A surface crowded with arginine and lysine poses a chemical problem: a binder must accommodate the positive charges and repay the cost of stripping water from them. The site here, on the protein component of ribonuclease P from Bacillota, was such a surface, with aromatic rings and exposed strand backbone among its charges. All structures were computed, and every binding outcome was a prediction drawn from a modelled interface rather than a measurement.

The target sequence: MKKTYVIKQNHEFRRLYHRGKSVANRYLVLYCLKNRLGHNRLGLTVSAKYGCAVERNRAKRLFREAYRLHEAEFKPGFDFVLVARARMQGASCADVEKALLKAARDLHVVQDVKEGMNG

The starting design, a 94-residue minibinder: NSLLDKLLKVVKKVIKLLEKYGASKEDIEKMKFLYEIIEAKKKLLEKGEDPESNEEEVYRQMKNVFLNVAEDIKEELSEEAKNELEEIIKELKF

This is the structural model for those sequences.
């Protein structure tokens, strides 16, 4: 069962762009906004000018995989949108994963690990 | 206030440049949407609806997004348009 739902409607993307916090790095722009849903939502944006359909679909798969691998590390109750930059073409899965995590840390949406919480 | 107003003026100049040189509708709309986003964030700051943000931080975030979007668009422009874009962006040094 997925912990994160998909954002599909344009007005929810626009709301997140207008109200959310953002950071851009080499490969992507990450937007985030706290929600009241008790779970995360994820939206993906890849421009038509990014490349052909195969390249755009690869970009979406790279984003989904990077997010899925680290889903538990994100703070709960956030909407996220990932926007592919042109420079992401040719990036490896590892490159995108690192870029996502860096952006998430910069926005303080990665869960904190506190001292003394070890078993 | 004055930081975000400066950024808005620069973004508007870029929109005019893109229209002048016949950039794709997608690129023009992308920059217009960024303008709208910056305006919305400015209004939120003025209302105090995000106590964890201040104008300097919002400016830095939006400038960062703007510069990265502009760089992606720049690679599709003629050399003449690129030169004008770079001159406009220099206005953000201060």
């Amino acid at each position: 069962m997925k912990k994160t739902y998909v954002i599909k409607q344009n007005h929810e993307f626009r709301r997140l762009y207008h109200r959310g916090k953002s950071v851009a790095n080499r490969y992507l722009v990450l937007y985030c906004l706290k929600n009241r849903l008790g779970h995360n939502r994820l939206g993906l944006t890849v421009s038509a000018k990014y490349g052909c359909a195969v390249e755009r679909n690869r970009a979406k798969r790279l984003f989904r995989e990077a997010y899925r691998l680290h889903e538990a590390e994100f703070k709960p109750g956030f909407d996220f949108v990932l926007v592919a930059r042109a420079r992401m073409q040719g990036a490896s899965c590892a490159d995108v994963e690192k870029a996502l995590l860096k952006a998430a840390r910069d926005l303080h949406v990665v869960q904190d690990v506190k001292e003394g919480m070890n078993g | 206030n004055s930081l975000l107003d400066k950024l808005l003026k620069v973004v508007k100049k870029v929109i005019k440049l893109l229209e002048k040189y016949g950039a794709s509708k997608e690129d023009i709309e992308k920059m217009k949407f960024l303008y709208e986003i910056i305006e919305a964030k400015k209004k939120l700051l003025e209302k105090g609806e995000d106590p964890e943000s201040n104008e300097e931080e919002v400016y830095r975030q939006m400038k960062n997004v703007f510069l990265n979007v502009a760089e992606d668009i720049k690679e599709e422009l003629s050399e003449e348009a690129k030169n004008e874009l770079e001159e406009i962006i220099k206005e953000l040094k201060f």

The binder's second helix lay along target R14, Y17, H18 and R19, while its third met the strand around target S22 and A24 and reached R85 and R87. Both approached target K49. Each design was built on, and compared with, the best so far, called the incumbent.

The first design combined K30M in helix 2 with V69S in helix 3 and was predicted to boost binding. Binder K30 had only grazed target S47, and neither M30 nor either residue at position 69 held a steady contact. The contacts did not explain the gain, though removing a positive charge near a basic target may have helped. Both changes were carried forward.

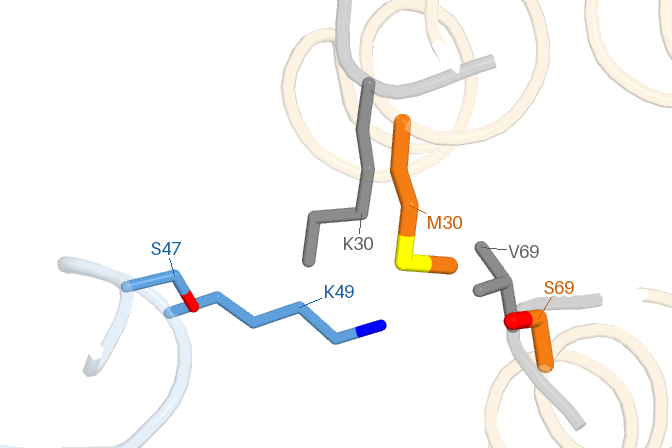
K30M and V69S with target S47 and K49, showing old side chains in gray, new ones in orange and target residues in blue. Dashes in these pictures mark polar contacts in a single prediction; the text follows the consensus of the predictions, so the two can differ.

K41E with E76D brought a large predicted loss, and no reliable pose emerged. Binder K41 in helix 2 had hydrogen-bonded to the backbone of target G20, and E76 in helix 3 had paired with target K49. Glutamate cannot replace lysine as a donor to a carbonyl, while aspartate keeps the charge but shortens the reach.

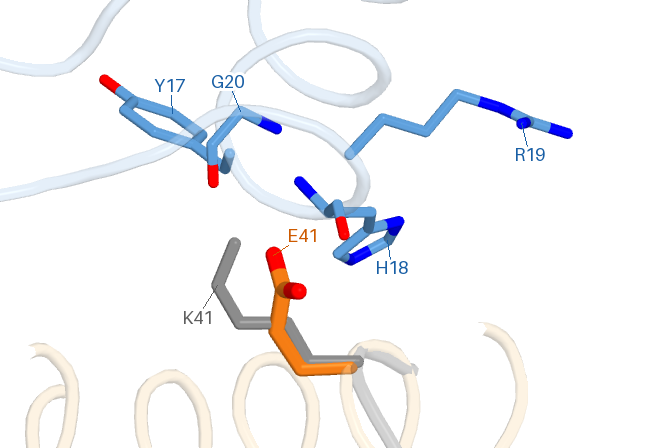
K41E laid onto the incumbent's pose, with target Y17, H18, R19 and G20.

With E49N and N64V, predicted affinity fell sharply. The binder's loop residue E49 had formed a salt bridge with target R19, and N64 in helix 3 had rested against target A24 and hydrogen-bonded to its backbone. The changes removed a charge and an amide together, and the complex could not be modelled with confidence.

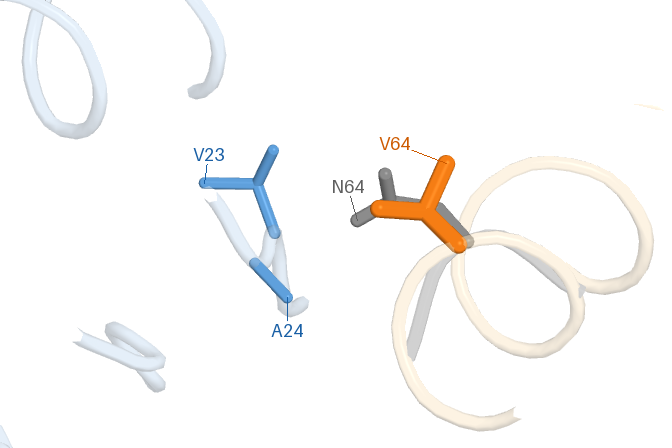
N64V laid onto the incumbent's pose, with target V23 and A24.

M62Y, in helix 3, was predicted to diminish binding greatly. The methionine had only brushed target S22, yet tyrosine left the binder without a credible placement. Perhaps a rigid ring did not fit where a flexible chain had.

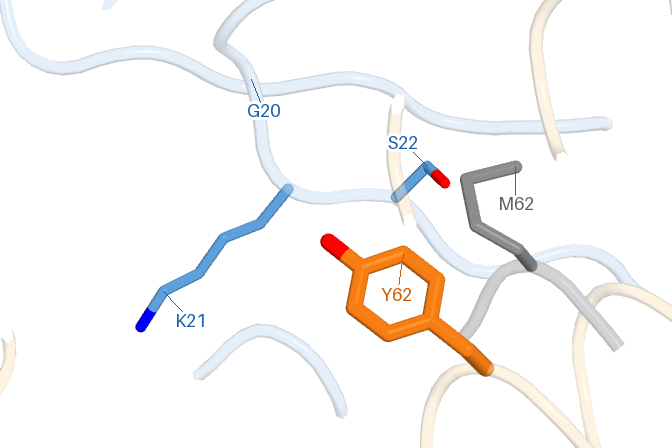
M62Y with target G20, K21 and S22.

Predicted affinity decreased with S69I and K74I, both in helix 3. Neither original residue had a steady hold on the target, so the contacts did not account for the loss or for the uncertain pose.

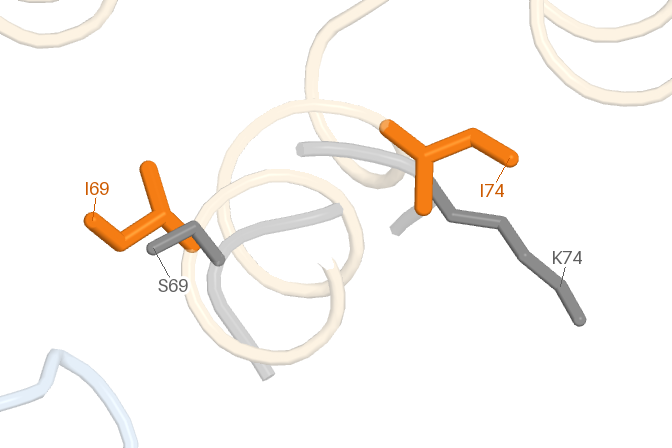
S69I and K74I, with no target residue close enough to be drawn.

Q61H alone gave a large predicted loss. From helix 3, the glutamine had lain against target K21 and hydrogen-bonded to the backbone of S22. Histidine can also form hydrogen bonds, but its shorter, stiffer side chain probably could not reproduce that geometry, and no dependable pose was found.

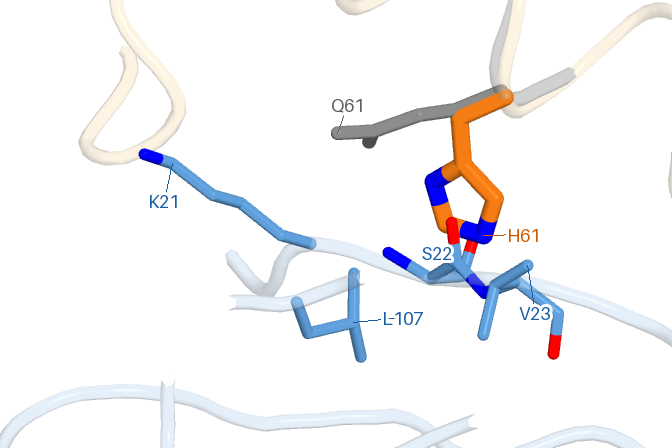
Q61H laid onto the incumbent's pose, with target K21, S22, V23 and L107.

D27W in helix 2 and S53W in a loop left predicted affinity about the same. Binder W27 leaned on target K49 in place of a salt bridge, and W53 covered target G20 and K21, where serine had scarcely reached K21. Binder E49 also lost its bridge to target R19. Added packing may have offset the lost charge pairs, and the incumbent stayed.

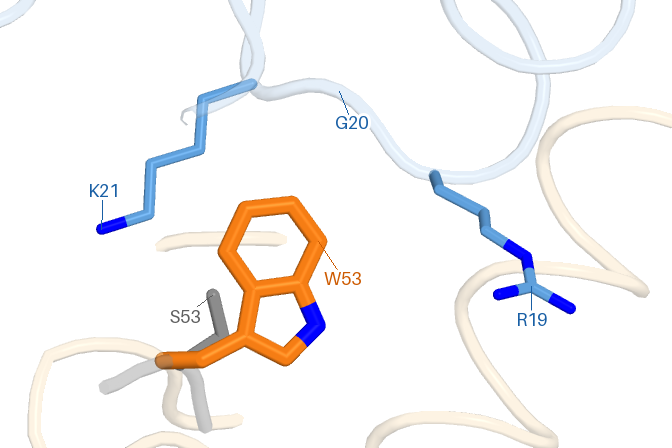
S53W with target R19, G20 and K21.

Pairing Q61H with E71K was predicted to diminish binding severely, again without a trustworthy pose. E71K, in helix 3, put a positive charge where an acid had paired with target R87. Because Q61H had already caused a large loss alone, the cost of this reversal could not be judged.

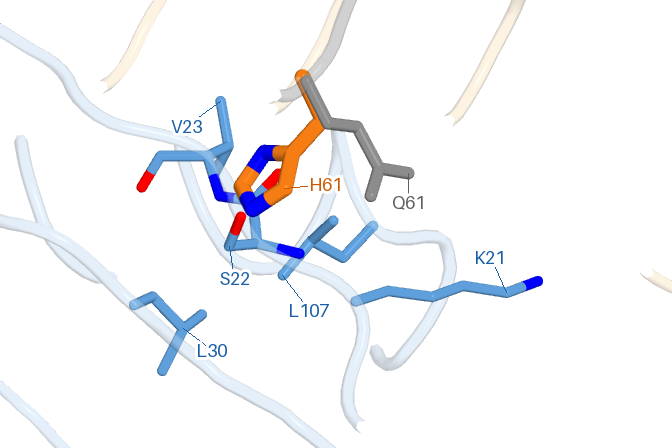
Q61H laid onto the incumbent's pose, with target K21, S22, V23, L30 and L107.

For E49L with N64P, predicted affinity dropped steeply and the pose was unresolved. Leucine could not form the salt bridge to target R19. Proline lacked the amide that had bonded to target A24, and it also tends to disrupt helices.

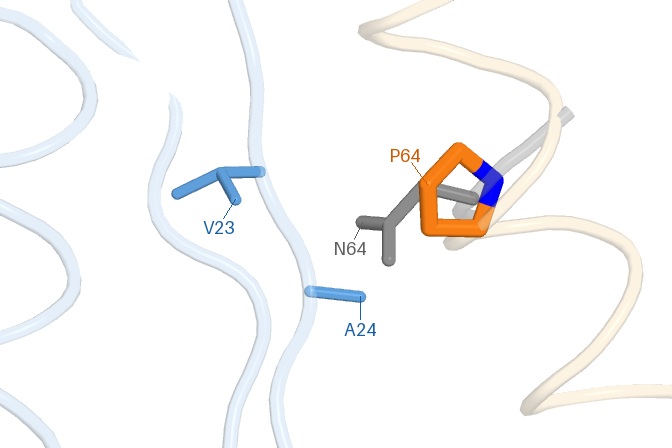
N64P laid onto the incumbent's pose, with target V23 and A24.

I37L, in helix 2, produced a large predicted loss. The isoleucine had sat against target Y17, and its isomer yielded no convincing complex. The two differ only in where they branch, which suggested that shape mattered here beyond hydrophobicity.

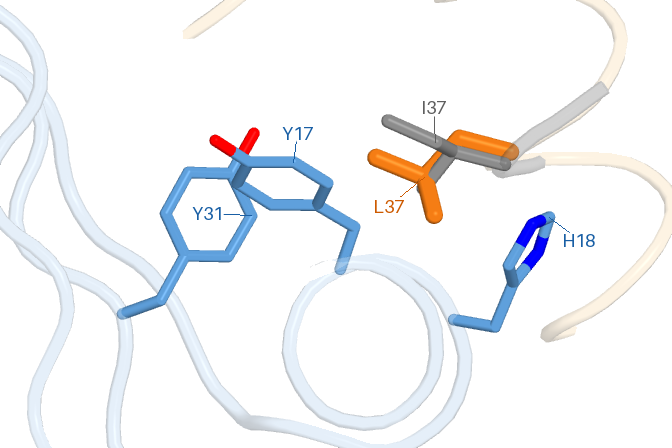
I37L with target Y17, H18 and Y31.

A40T with E49D made no appreciable difference to predicted affinity, and neither was kept. Threonine in helix 2 touched target H18 as alanine had, while the shorter D49 lost steady contact with target R19. That bridge thus seemed dispensable, casting suspicion on binder position 64 in the designs that had changed both 49 and 64.

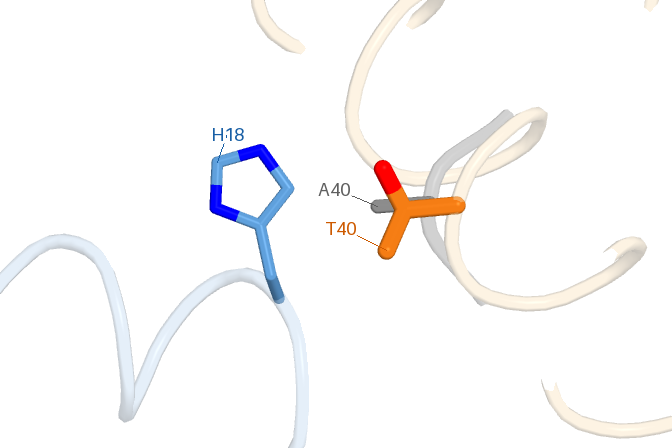
A40T with target H18.

S53Y with E76W was predicted to diminish binding. Binder Y53 made fuller contact with target K21 than serine had, but W76 merely lay against target K49, where glutamate had formed a salt bridge. Losing that charge pair was a plausible cause, though it was not isolated.

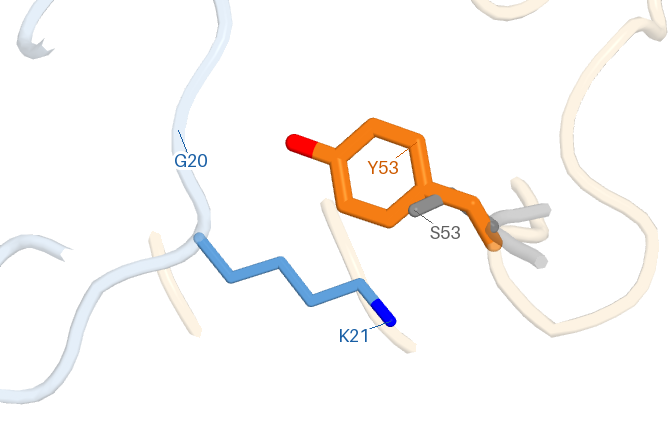
S53Y with target G20 and K21.

N68Y with E76D, both in helix 3, gave a large predicted gain and became the incumbent. Binder N68 had touched target A24 and R85 and hydrogen-bonded to R85. Tyrosine gave up the hydrogen bonding but spread across target A24, N25 and R85, a surface that plausibly suited a broad ring. Binder D76 kept the bridge to target K49, binder D27 gained packing against that lysine, and binder E57 paired with target K21. Credit could not be divided between the changes, but E76D was evidently tolerable here, pointing to K41E as the likelier cause of the earlier loss.

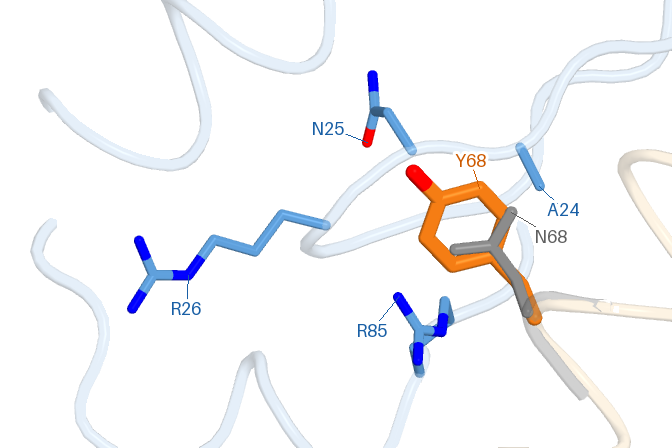
N68Y with target A24, N25, R26 and R85.

Predicted affinity fell heavily with D27K and E36V in helix 2. Binder K27 set a positive charge beside target K49, replacing attraction with likely repulsion. Binder E36 had bridged to target R14 and hydrogen-bonded to H18, whereas valine only skimmed H18. The pairing of binder E57 with target K21 also disappeared.

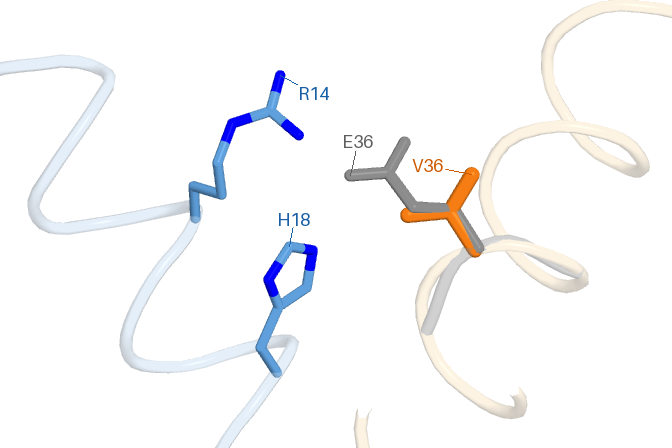
E36V with target R14 and H18.

L44Y, in helix 2, increased predicted affinity and was carried forward. Both side chains lay against target R19, but a flat aromatic ring probably suited arginine better, through stacking or cation–π attraction. Binder M30 also came to rest against target K49, while binder E36 lost its hydrogen bond to target H18.

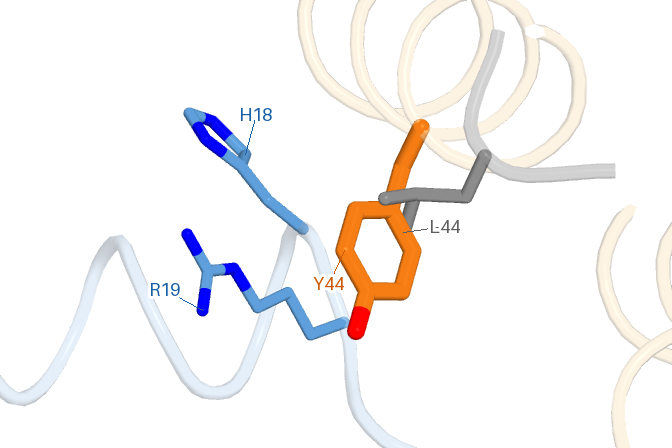
L44Y with target H18 and R19.

F33I with I37Q, both in helix 2, led to a large predicted loss. Binder F33 had contacted target Y17, but the smaller isoleucine made no lasting contact. Binder Q37 still touched Y17 and added a hydrogen bond to target Y31, which apparently could not compensate for the reduced nonpolar cover.

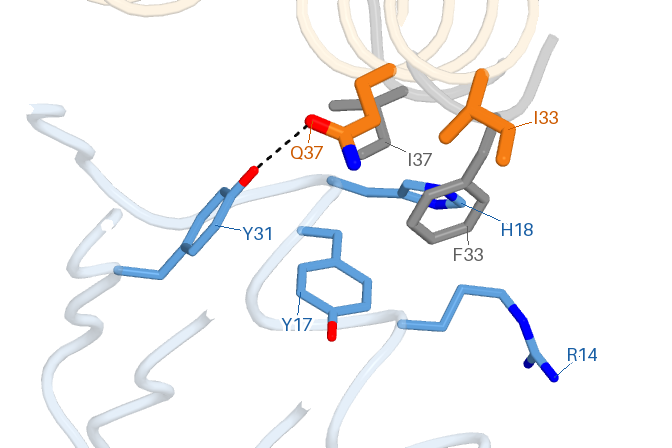
I37Q and F33I with target R14, Y17, H18 and Y31.

The best design overall carried K30M, L44Y, N68Y, V69S and E76D. Its interface was confidently modelled, and its predicted affinity was far above that of the start.

The final sequence: NSLLDKLLKVVKKVIKLLEKYGASKEDIEMMKFLYEIIEAKKKYLEKGEDPESNEEEVYRQMKNVFLYSAEDIKEDLSEEAKNELEEIIKELKF

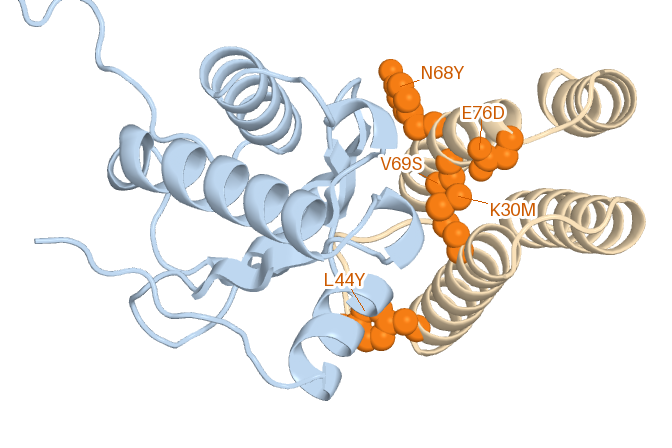
The whole final complex, with the target pale blue, the binder pale orange and side chains that differ from the start as orange spheres.

The predictions favored a binder that combined charge pairing with close shape matching. Binder F33 and isoleucine specifically at 37 covered target Y17, and tyrosines at 44 and 68 lay against target R19 and the A24, N25 and R85 patch. Binder K41, Q61 and N64 supplied hydrogen bonds to target backbone, with Q61 the best supported by a lone change. Binder acids at 27 and 76 met target K49, while E36 met R14 and D72 met R85; the loop acid at 49 appeared optional. The predictions argued against a positive charge beside target K49, tyrosine at binder position 62, and replacing the backbone-binding side chains, even with other polar ones.